# Reading a nanobody interface, variant by variant

The starting design is a 125-residue nanobody modelled against helices and loops of a transcriptional regulator-like protein from Desulfurococcus. All structures and binding changes here are computational predictions, not experimental observations.

Target: MKAFCEVLNRKIMPTAKSYIAVKLVREYGFTQLEVARILDMKQSAVNYVLTGRRKPKYYESLLSIHGFKQLLDETAASLGTGGSIGFNQCDLCRSLFLRGLYRSVIEAVGEPVDELISPARG

Starting binder: DVQLVESGGGLVQAGGSLRLSCAASGFTFSDYFMYWGRQAPGKGREWVSGIWPDGNTAAYASSVKGRFTISRDNAKNTLYLQMNNLKPEDTALYYCAKRGDLTLSESSKYVEFYWGQGTQVTVSS

Computed backbone of the complex, before any changes:
């Protein structure tokens, strides 16, 4: 039985970081170096995402979830305008539960939702 | 010191237009990405539009795309927002903003943000 945090880190976070990185550079005027430092990514990874050389495994399935895409759009806007001090796993996890997206994102990455240990509330 | 001073806000009827200005000083304006944000009462800050240093590339939030146009005059150190077809939902305090350089500390990395006091835009139905 896997913990949700393990699935989040391994299968969901790569898509989240990749999507937000693209938006920060293309819409909010960040440099690739700035994005790498803000999202805790290698600069080469940011470059690969921007040039289309790298796409996370579950990118399309996760971004087809309207609520998830909307959450990532709002996260990018907050980071790009100084609304938050950073991007971390705990904030994403909390947001997924508050928005009722938990089951949808787990299903989108091919995990058996009923066999995961959910994070504690709060 | 960085100073950003917005002007051009006011009361306008739905469907009307306003042009906002932001006078910038204390930094090399032409080197920086600049943007407009807004904050409606009881809501968080919302990004509206941004423009790259040379003025040739701009980005817009979906809620304003097609109605608002951002521009800049680097010779006058001034940022503009032309707002057309205004709606009551556009009522907010509008502010211009500048992203600072990435700051490294022993324990954290962060980007400083600078913004002005804002100019009030009120759109009546």
């Amino acid at each position: 039985m896997k913990a949700f945090c393990e699935v989040l880190n391994r299968k969901i976070m790569p898509t989240a970081k990749s999507y937000i990185a693209v938006k920060l550079v293309r819409e909010y005027g960040f440099t690739q170096l700035e994005v790498a430092r803000i999202l805790d990514m290698k600069q080469s990874a940011v470059n690969y995402v921007l040039t289309g050389r790298r796409k996370p495994k579950y990118y399309e399935s996760l971004l087809s979830i309207h609520g998830f895409k909307q959450l990532l759009d709002e996260t990018a806007a907050s980071l790009g305008t100084g609304g938050s001090i950073g991007f971390n796993q705990c904030d994403l996890c909390r947001s997924l539960f508050l928005r009722g997206l938990y089951r949808s994102v787990i299903e989108a990455v091919g995990e058996p939702v009923d066999e995961l240990i959910s994070p504690a509330r709060g | 010191d960085v100073q950003l001073v917005e002007s051009g806000g006011g009361l306008v009827q739905a469907g009307g237009s306003l042009r906002l200005s932001c006078a910038a000083s204390g930094f090399t304006f032409s080197d920086y990405f600049m943007y407009w944000g807004r904050q409606a009462p009881g809501k968080g800050r919302e990004w509206v539009s941004g423009i790259w240093p040379d003025g040739n590339t701009a980005a817009y939030a979906s809620s304003v795309k097609g109605r608002f146009t951002i521009s800049r005059d680097n010779a006058k150190n001034t940022l503009y927002l032309q707002m057309n077809n205004l709606k009551p939902e556009d009522t907010a305090l509008y502010y211009c903003a500048k992203r600072g350089d990435l700051t490294l500390s022993e324990s954290s990395k962060y980007v400083e943000f600078y913004w002005g006091q804002g100019t009030q835009v009120t759109v009546s139905s």

Numbering is sequential along each chain rather than by an antibody scheme, and residues are the binder's unless marked as the target's.

Phe33 in CDR1, framework Trp47, and Trp52 and Ala59 in CDR2 gather around target residues 26–29. Tyr35, Trp47 and Phe113 meet the target loop around Thr81. In CDR3, Arg99 reaches the backbone of target Tyr28 and Gly29, while Leu102, Leu104 and Lys109 rest against target Arg37. Each variant is compared with the baseline, the best design so far.

## 1. Arg99Leu

Would the binder bind better or worse after Arg99Leu?

Prediction: Far worse. Arg99 hydrogen-bonds to the backbone of target Tyr28 and Gly29, lies against target Phe30 and forms a salt bridge with target Glu34. Leucine's side chain can make none of those polar links, which probably explains why the model cannot place this variant reliably.

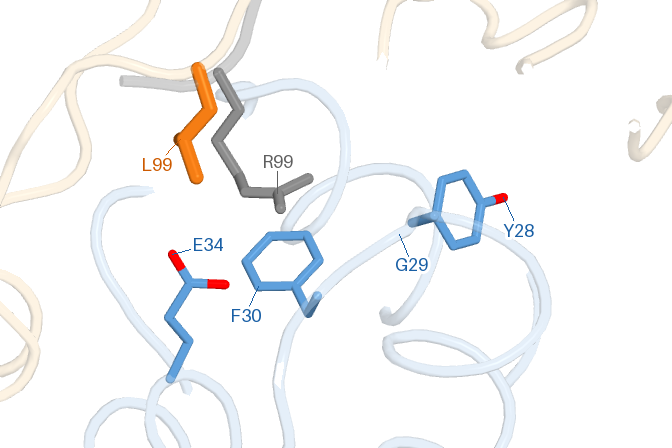
Arg99Leu overlaid on the baseline pose, with the old side chain gray, the new one orange, and target Tyr28, Gly29, Phe30 and Glu34 blue. Throughout, dashed lines are the polar contacts of just the one model drawn; some don't hold up in repeat predictions, and the text doesn't count them.

## 2. Phe33Leu and Phe113Tyr

Is binding gained or reduced with Phe33Leu and Phe113Tyr?

Prediction: Greatly reduced. In the baseline, Phe33 covers target Tyr28 and Gly29, and Phe113 lies along target Gly80, Thr81 and Gly82. One mutation removes a ring and the other adds a hydroxyl. The resulting pose is uncertain, and this pair alone cannot show which is responsible.

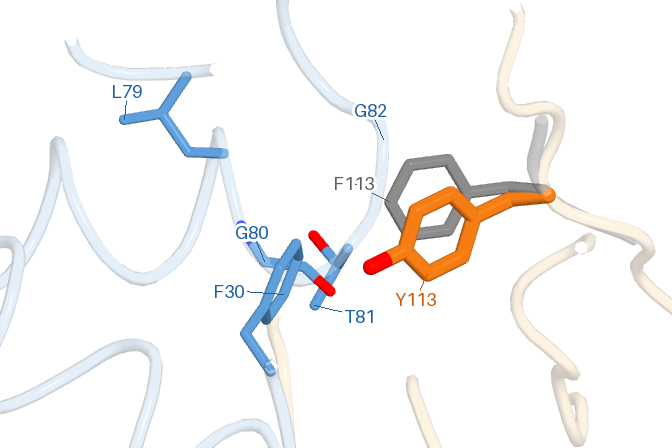
Phe113Tyr overlaid on the baseline pose, near target Phe30 and Leu79 through Gly82.

## 3. Arg99Asn and Leu102Lys

In the model, do Arg99Asn and Leu102Lys tighten or loosen the complex?

Prediction: They loosen it severely, leaving no dependable pose. Asparagine can hydrogen-bond but lacks arginine's reach and charge. Lysine puts a positive charge where Leu102 touches the positively charged target Arg37. Either could contribute.

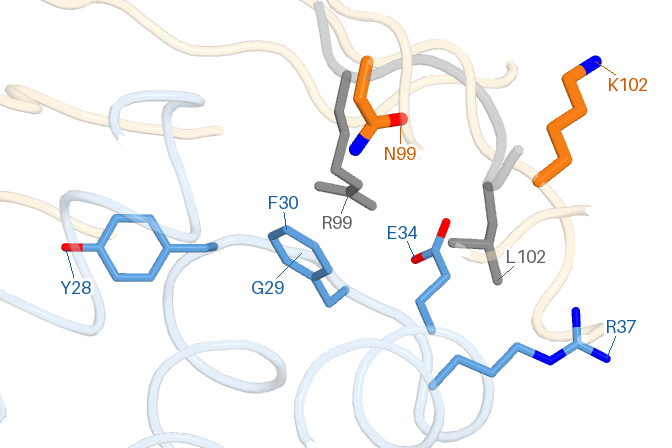
Arg99Asn and Leu102Lys overlaid on the baseline pose, with target Tyr28, Gly29, Phe30, Glu34 and Arg37.

## 4. Trp52Tyr

True or false: with Trp52Tyr, the binder no longer binds as well as the baseline.

Prediction: True, it binds less well. Trp52 spreads across target Arg26, Glu27 and Gly29. Tyrosine's smaller ring may cover that stretch less fully, though its placement is too uncertain to confirm this.

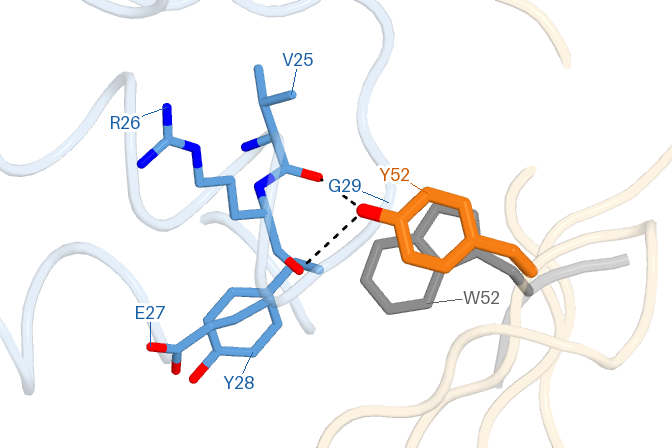
Trp52Tyr beside target Val25 through Gly29.

## 5. Val111Thr

Rank Val111Thr against the baseline: which binds more strongly?

Prediction: Neither; they look equivalent, and the baseline stays. Val111 in CDR3 leans on target Ile38, which the similarly shaped but more polar threonine only grazes. Meanwhile, Leu102 gains contact with target Glu34. The valine's contact may matter little, or its weakening may be offset.

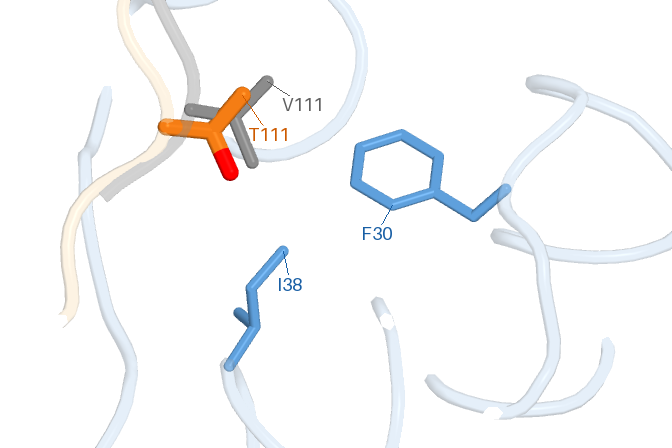
Val111Thr with target Phe30 and Ile38.

## 6. Phe33Leu

True or false: Phe33Leu alone makes this a weaker binder.

Prediction: True, it becomes much weaker, with no settled pose. Branched leucine seems a poor substitute for a flat ring against target Tyr28 and Gly29. This mutation could account for variant 2 by itself, so the effect of Phe113Tyr remains unknown.

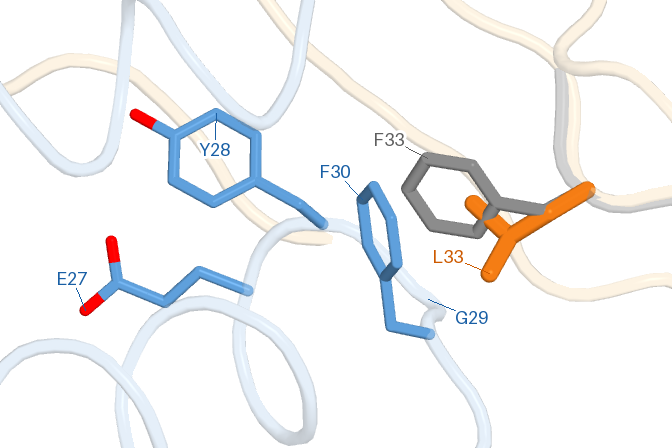
Phe33Leu overlaid on the baseline pose, beside target Glu27 through Phe30.

## 7. Phe33Lys

Would binding be better or worse after Phe33Lys?

Prediction: Far worse. Lysine might seem a good partner for nearby target Glu27, but the model finds no convincing arrangement. Losing the ring over target Tyr28 and Gly29 is again the likely cost.

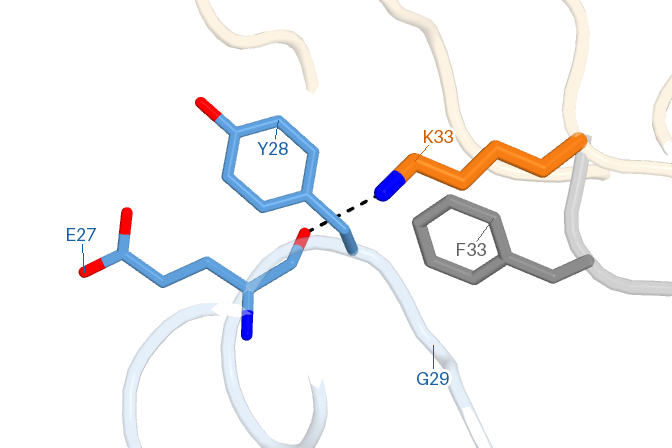
Phe33Lys with target Glu27, Tyr28 and Gly29.

## 8. Trp52His and Phe113Leu

Is binding gained or reduced with Trp52His and Phe113Leu?

Prediction: Sharply reduced. Histidine shrinks the ring facing target Arg26, Glu27 and Gly29, while leucine replaces the ring along target residues 80–82. The new contacts are unresolved. Variant 4 makes position 52 a suspect, but neither mutation is isolated here.

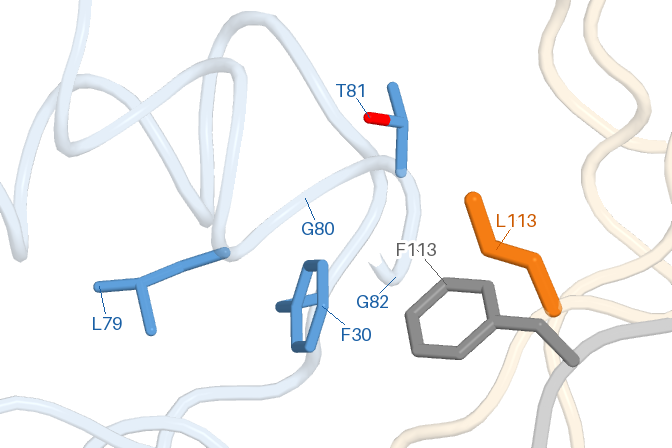
Phe113Leu overlaid on the baseline pose, near target Phe30 and Leu79 through Gly82.

## 9. Arg99Tyr

Does Arg99Tyr tighten or loosen the modelled complex?

Prediction: It loosens it greatly, and the pose becomes unreliable. Tyrosine is long and can donate a hydrogen bond, yet its rigid, neutral ring probably cannot reproduce arginine's hold on the backbone of target Tyr28 and Gly29.

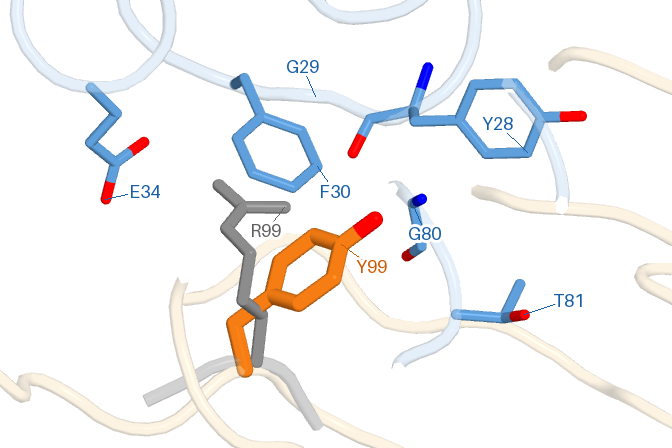
Arg99Tyr overlaid on the baseline pose, among target Tyr28, Gly29, Phe30, Glu34, Gly80 and Thr81.

## 10. Phe33Tyr

True or false: with Phe33Tyr, the binder no longer binds as well as the baseline.

Prediction: False; it binds far better. The ring stays against target Tyr28 and Gly29, and the added hydroxyl hydrogen-bonds to the backbone of target Glu27. Trp47 also gains contact with that glutamate. Adding a bond while keeping the flat surface plausibly separates tyrosine from leucine and lysine. Phe33Tyr is carried forward.

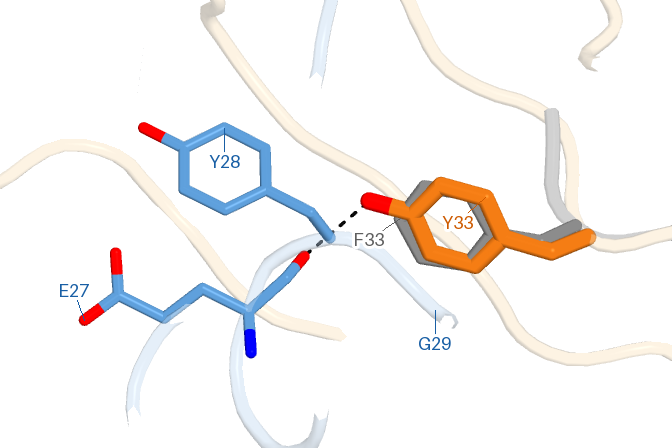
Phe33Tyr with target Glu27, Tyr28 and Gly29.

## 11. Leu102Asp and Val111Ala

Which binds more strongly, the baseline or a variant with Leu102Asp and Val111Ala?

Prediction: The baseline. There, Leu102 touches target Glu34, Arg37 and Ile38, whereas aspartate sets a negative charge near that glutamate, suggesting repulsion. Ala111 settles against target Phe30, which Val111 only brushes.

Elsewhere, Tyr110 gains contact with target Ile85, but Leu104 leaves target Arg37. Lys109 loses both its hydrogen bond to that arginine's backbone and its salt bridge with target Asp40. Either mutation could drive these shifts.

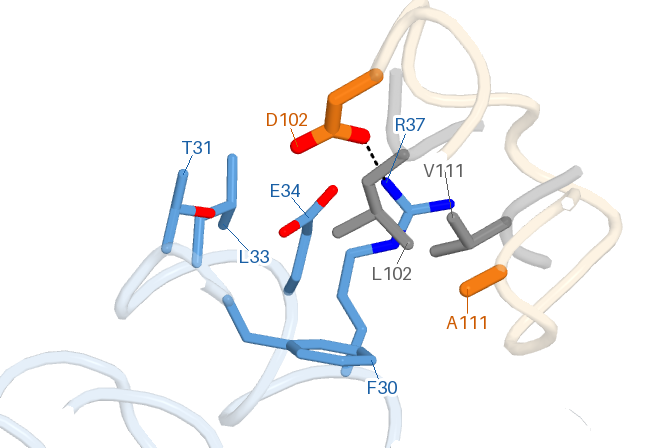
Leu102Asp and Val111Ala, with the baseline overlaid on the variant's pose, near target Phe30, Thr31, Leu33, Glu34 and Arg37.

## 12. Glu106Pro and Phe113Leu

True or false: Glu106Pro and Phe113Leu together weaken binding.

Prediction: False, binding strengthens. Position 106 in CDR3 has no lasting contact with the target before or after. At 113, contact moves from target residues 80–82 to target Gly82 and Gly83. Backbone-to-backbone hydrogen bonds now join Val111 to target Gly83 and Lys109 to target Ile85, against which Lys109 also rests. Arg99 loses its salt bridge with target Glu34, so that link appears dispensable.

Proline may stiffen CDR3, or the smaller leucine may let the backbones approach. Their effects cannot be separated, and both enter the baseline.

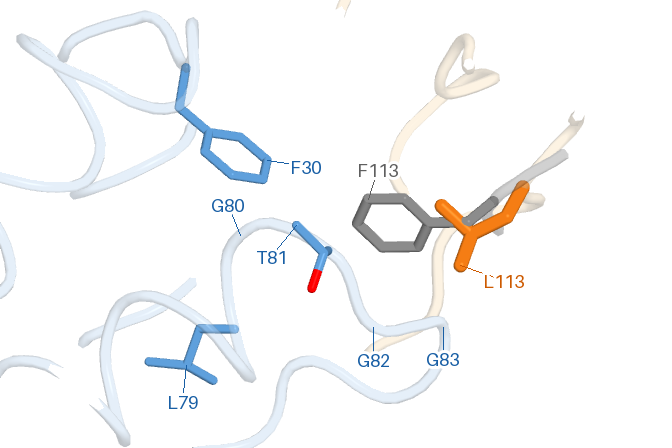
Phe113Leu with target Phe30 and Leu79 through Gly83.

## 13. Tyr33Met and Tyr110Leu

Would the binder fare better or worse with Tyr33Met and Tyr110Leu?

Prediction: Far worse, with no trustworthy pose. Methionine lacks both the ring and the hydroxyl that Tyr33 presents to target residues 26–29, and leucine replaces a CDR3 tyrosine touching target Gly83. Earlier variants point toward position 33, although 110 may also matter.

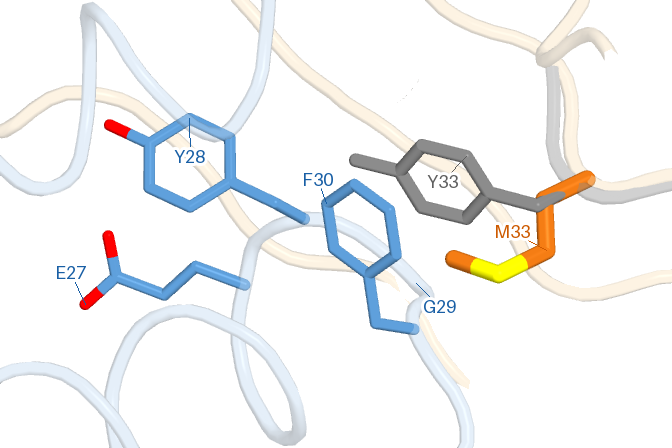
Tyr33Met overlaid on the baseline pose, beside target Glu27 through Phe30.

## 14. Leu104Phe

Is binding gained or reduced with Leu104Phe?

Prediction: Gained. Leu104 touches only target Arg37, while phenylalanine also reaches target Ile38 and Ile85. The larger ring seems to bridge nonpolar surfaces on the target's helix and loop. Nearby, Leu102 trades contact with target Ile38 for target Phe30. Leu104Phe joins the baseline.

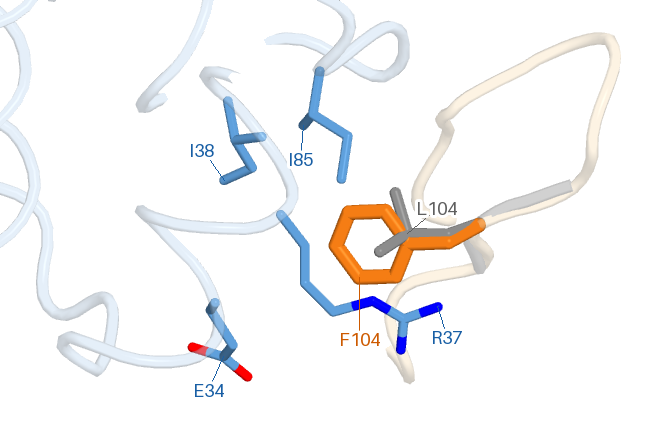
Leu104Phe with target Glu34, Arg37, Ile38 and Ile85.

## 15. Tyr35Gln and Ala59Tyr

Do Tyr35Gln and Ala59Tyr tighten or loosen the modelled complex?

Prediction: They loosen it greatly. Glutamine removes the CDR1 ring resting on target Thr81, and tyrosine adds bulk where Ala59 meets target Glu27. Lost packing and crowding are both plausible, but the pose is too doubtful to distinguish them.

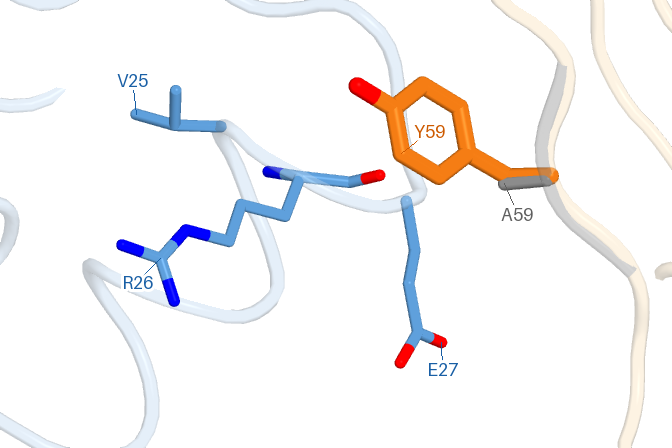
Ala59Tyr overlaid on the baseline pose, beside target Val25, Arg26 and Glu27.

## What this target wants from a binder

The best design is variant 14, carrying Phe33Tyr, Leu104Phe, Glu106Pro and Phe113Leu. It is predicted to bind far better than the start, with a confidently modelled interface.

Final binder: DVQLVESGGGLVQAGGSLRLSCAASGFTFSDYYMYWGRQAPGKGREWVSGIWPDGNTAAYASSVKGRFTISRDNAKNTLYLQMNNLKPEDTALYYCAKRGDLTFSPSSKYVELYWGQGTQVTVSS

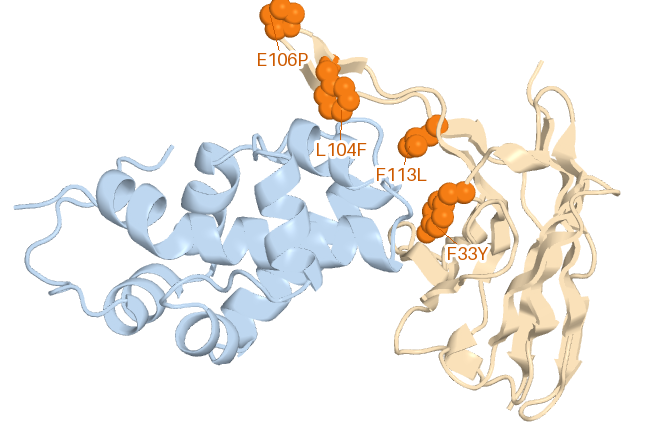
The final complex, with the target pale blue, the binder pale orange and side chains that differ from the start as orange spheres.

Around target residues 26–30, the predictions favor broad rings and hydrogen bonds to the backbone. Tyr33 supplies both, Trp52 provides coverage, and Arg99 bonds to the backbone of target Tyr28 and Gly80 in the final model. Tyr35, Trp47 and the small Ala59 complete this face, though none is tested alone.

Toward target Ile38 and Ile85, the predictions favor nonpolar packing, with phenylalanine at 104 and leucine retained at 102. They also favor Pro106 and Leu113 as a pair, in a CDR3 whose Lys109 and Val111 bond backbone to backbone with the target loop. Lys109 adds a salt bridge with target Asp40.

The model argues against removing the ring at 33, replacing Arg99 or shrinking Trp52. With less certainty, since the evidence comes from paired mutations, it also disfavors a charge at 102 and losing Tyr35 while enlarging Ala59.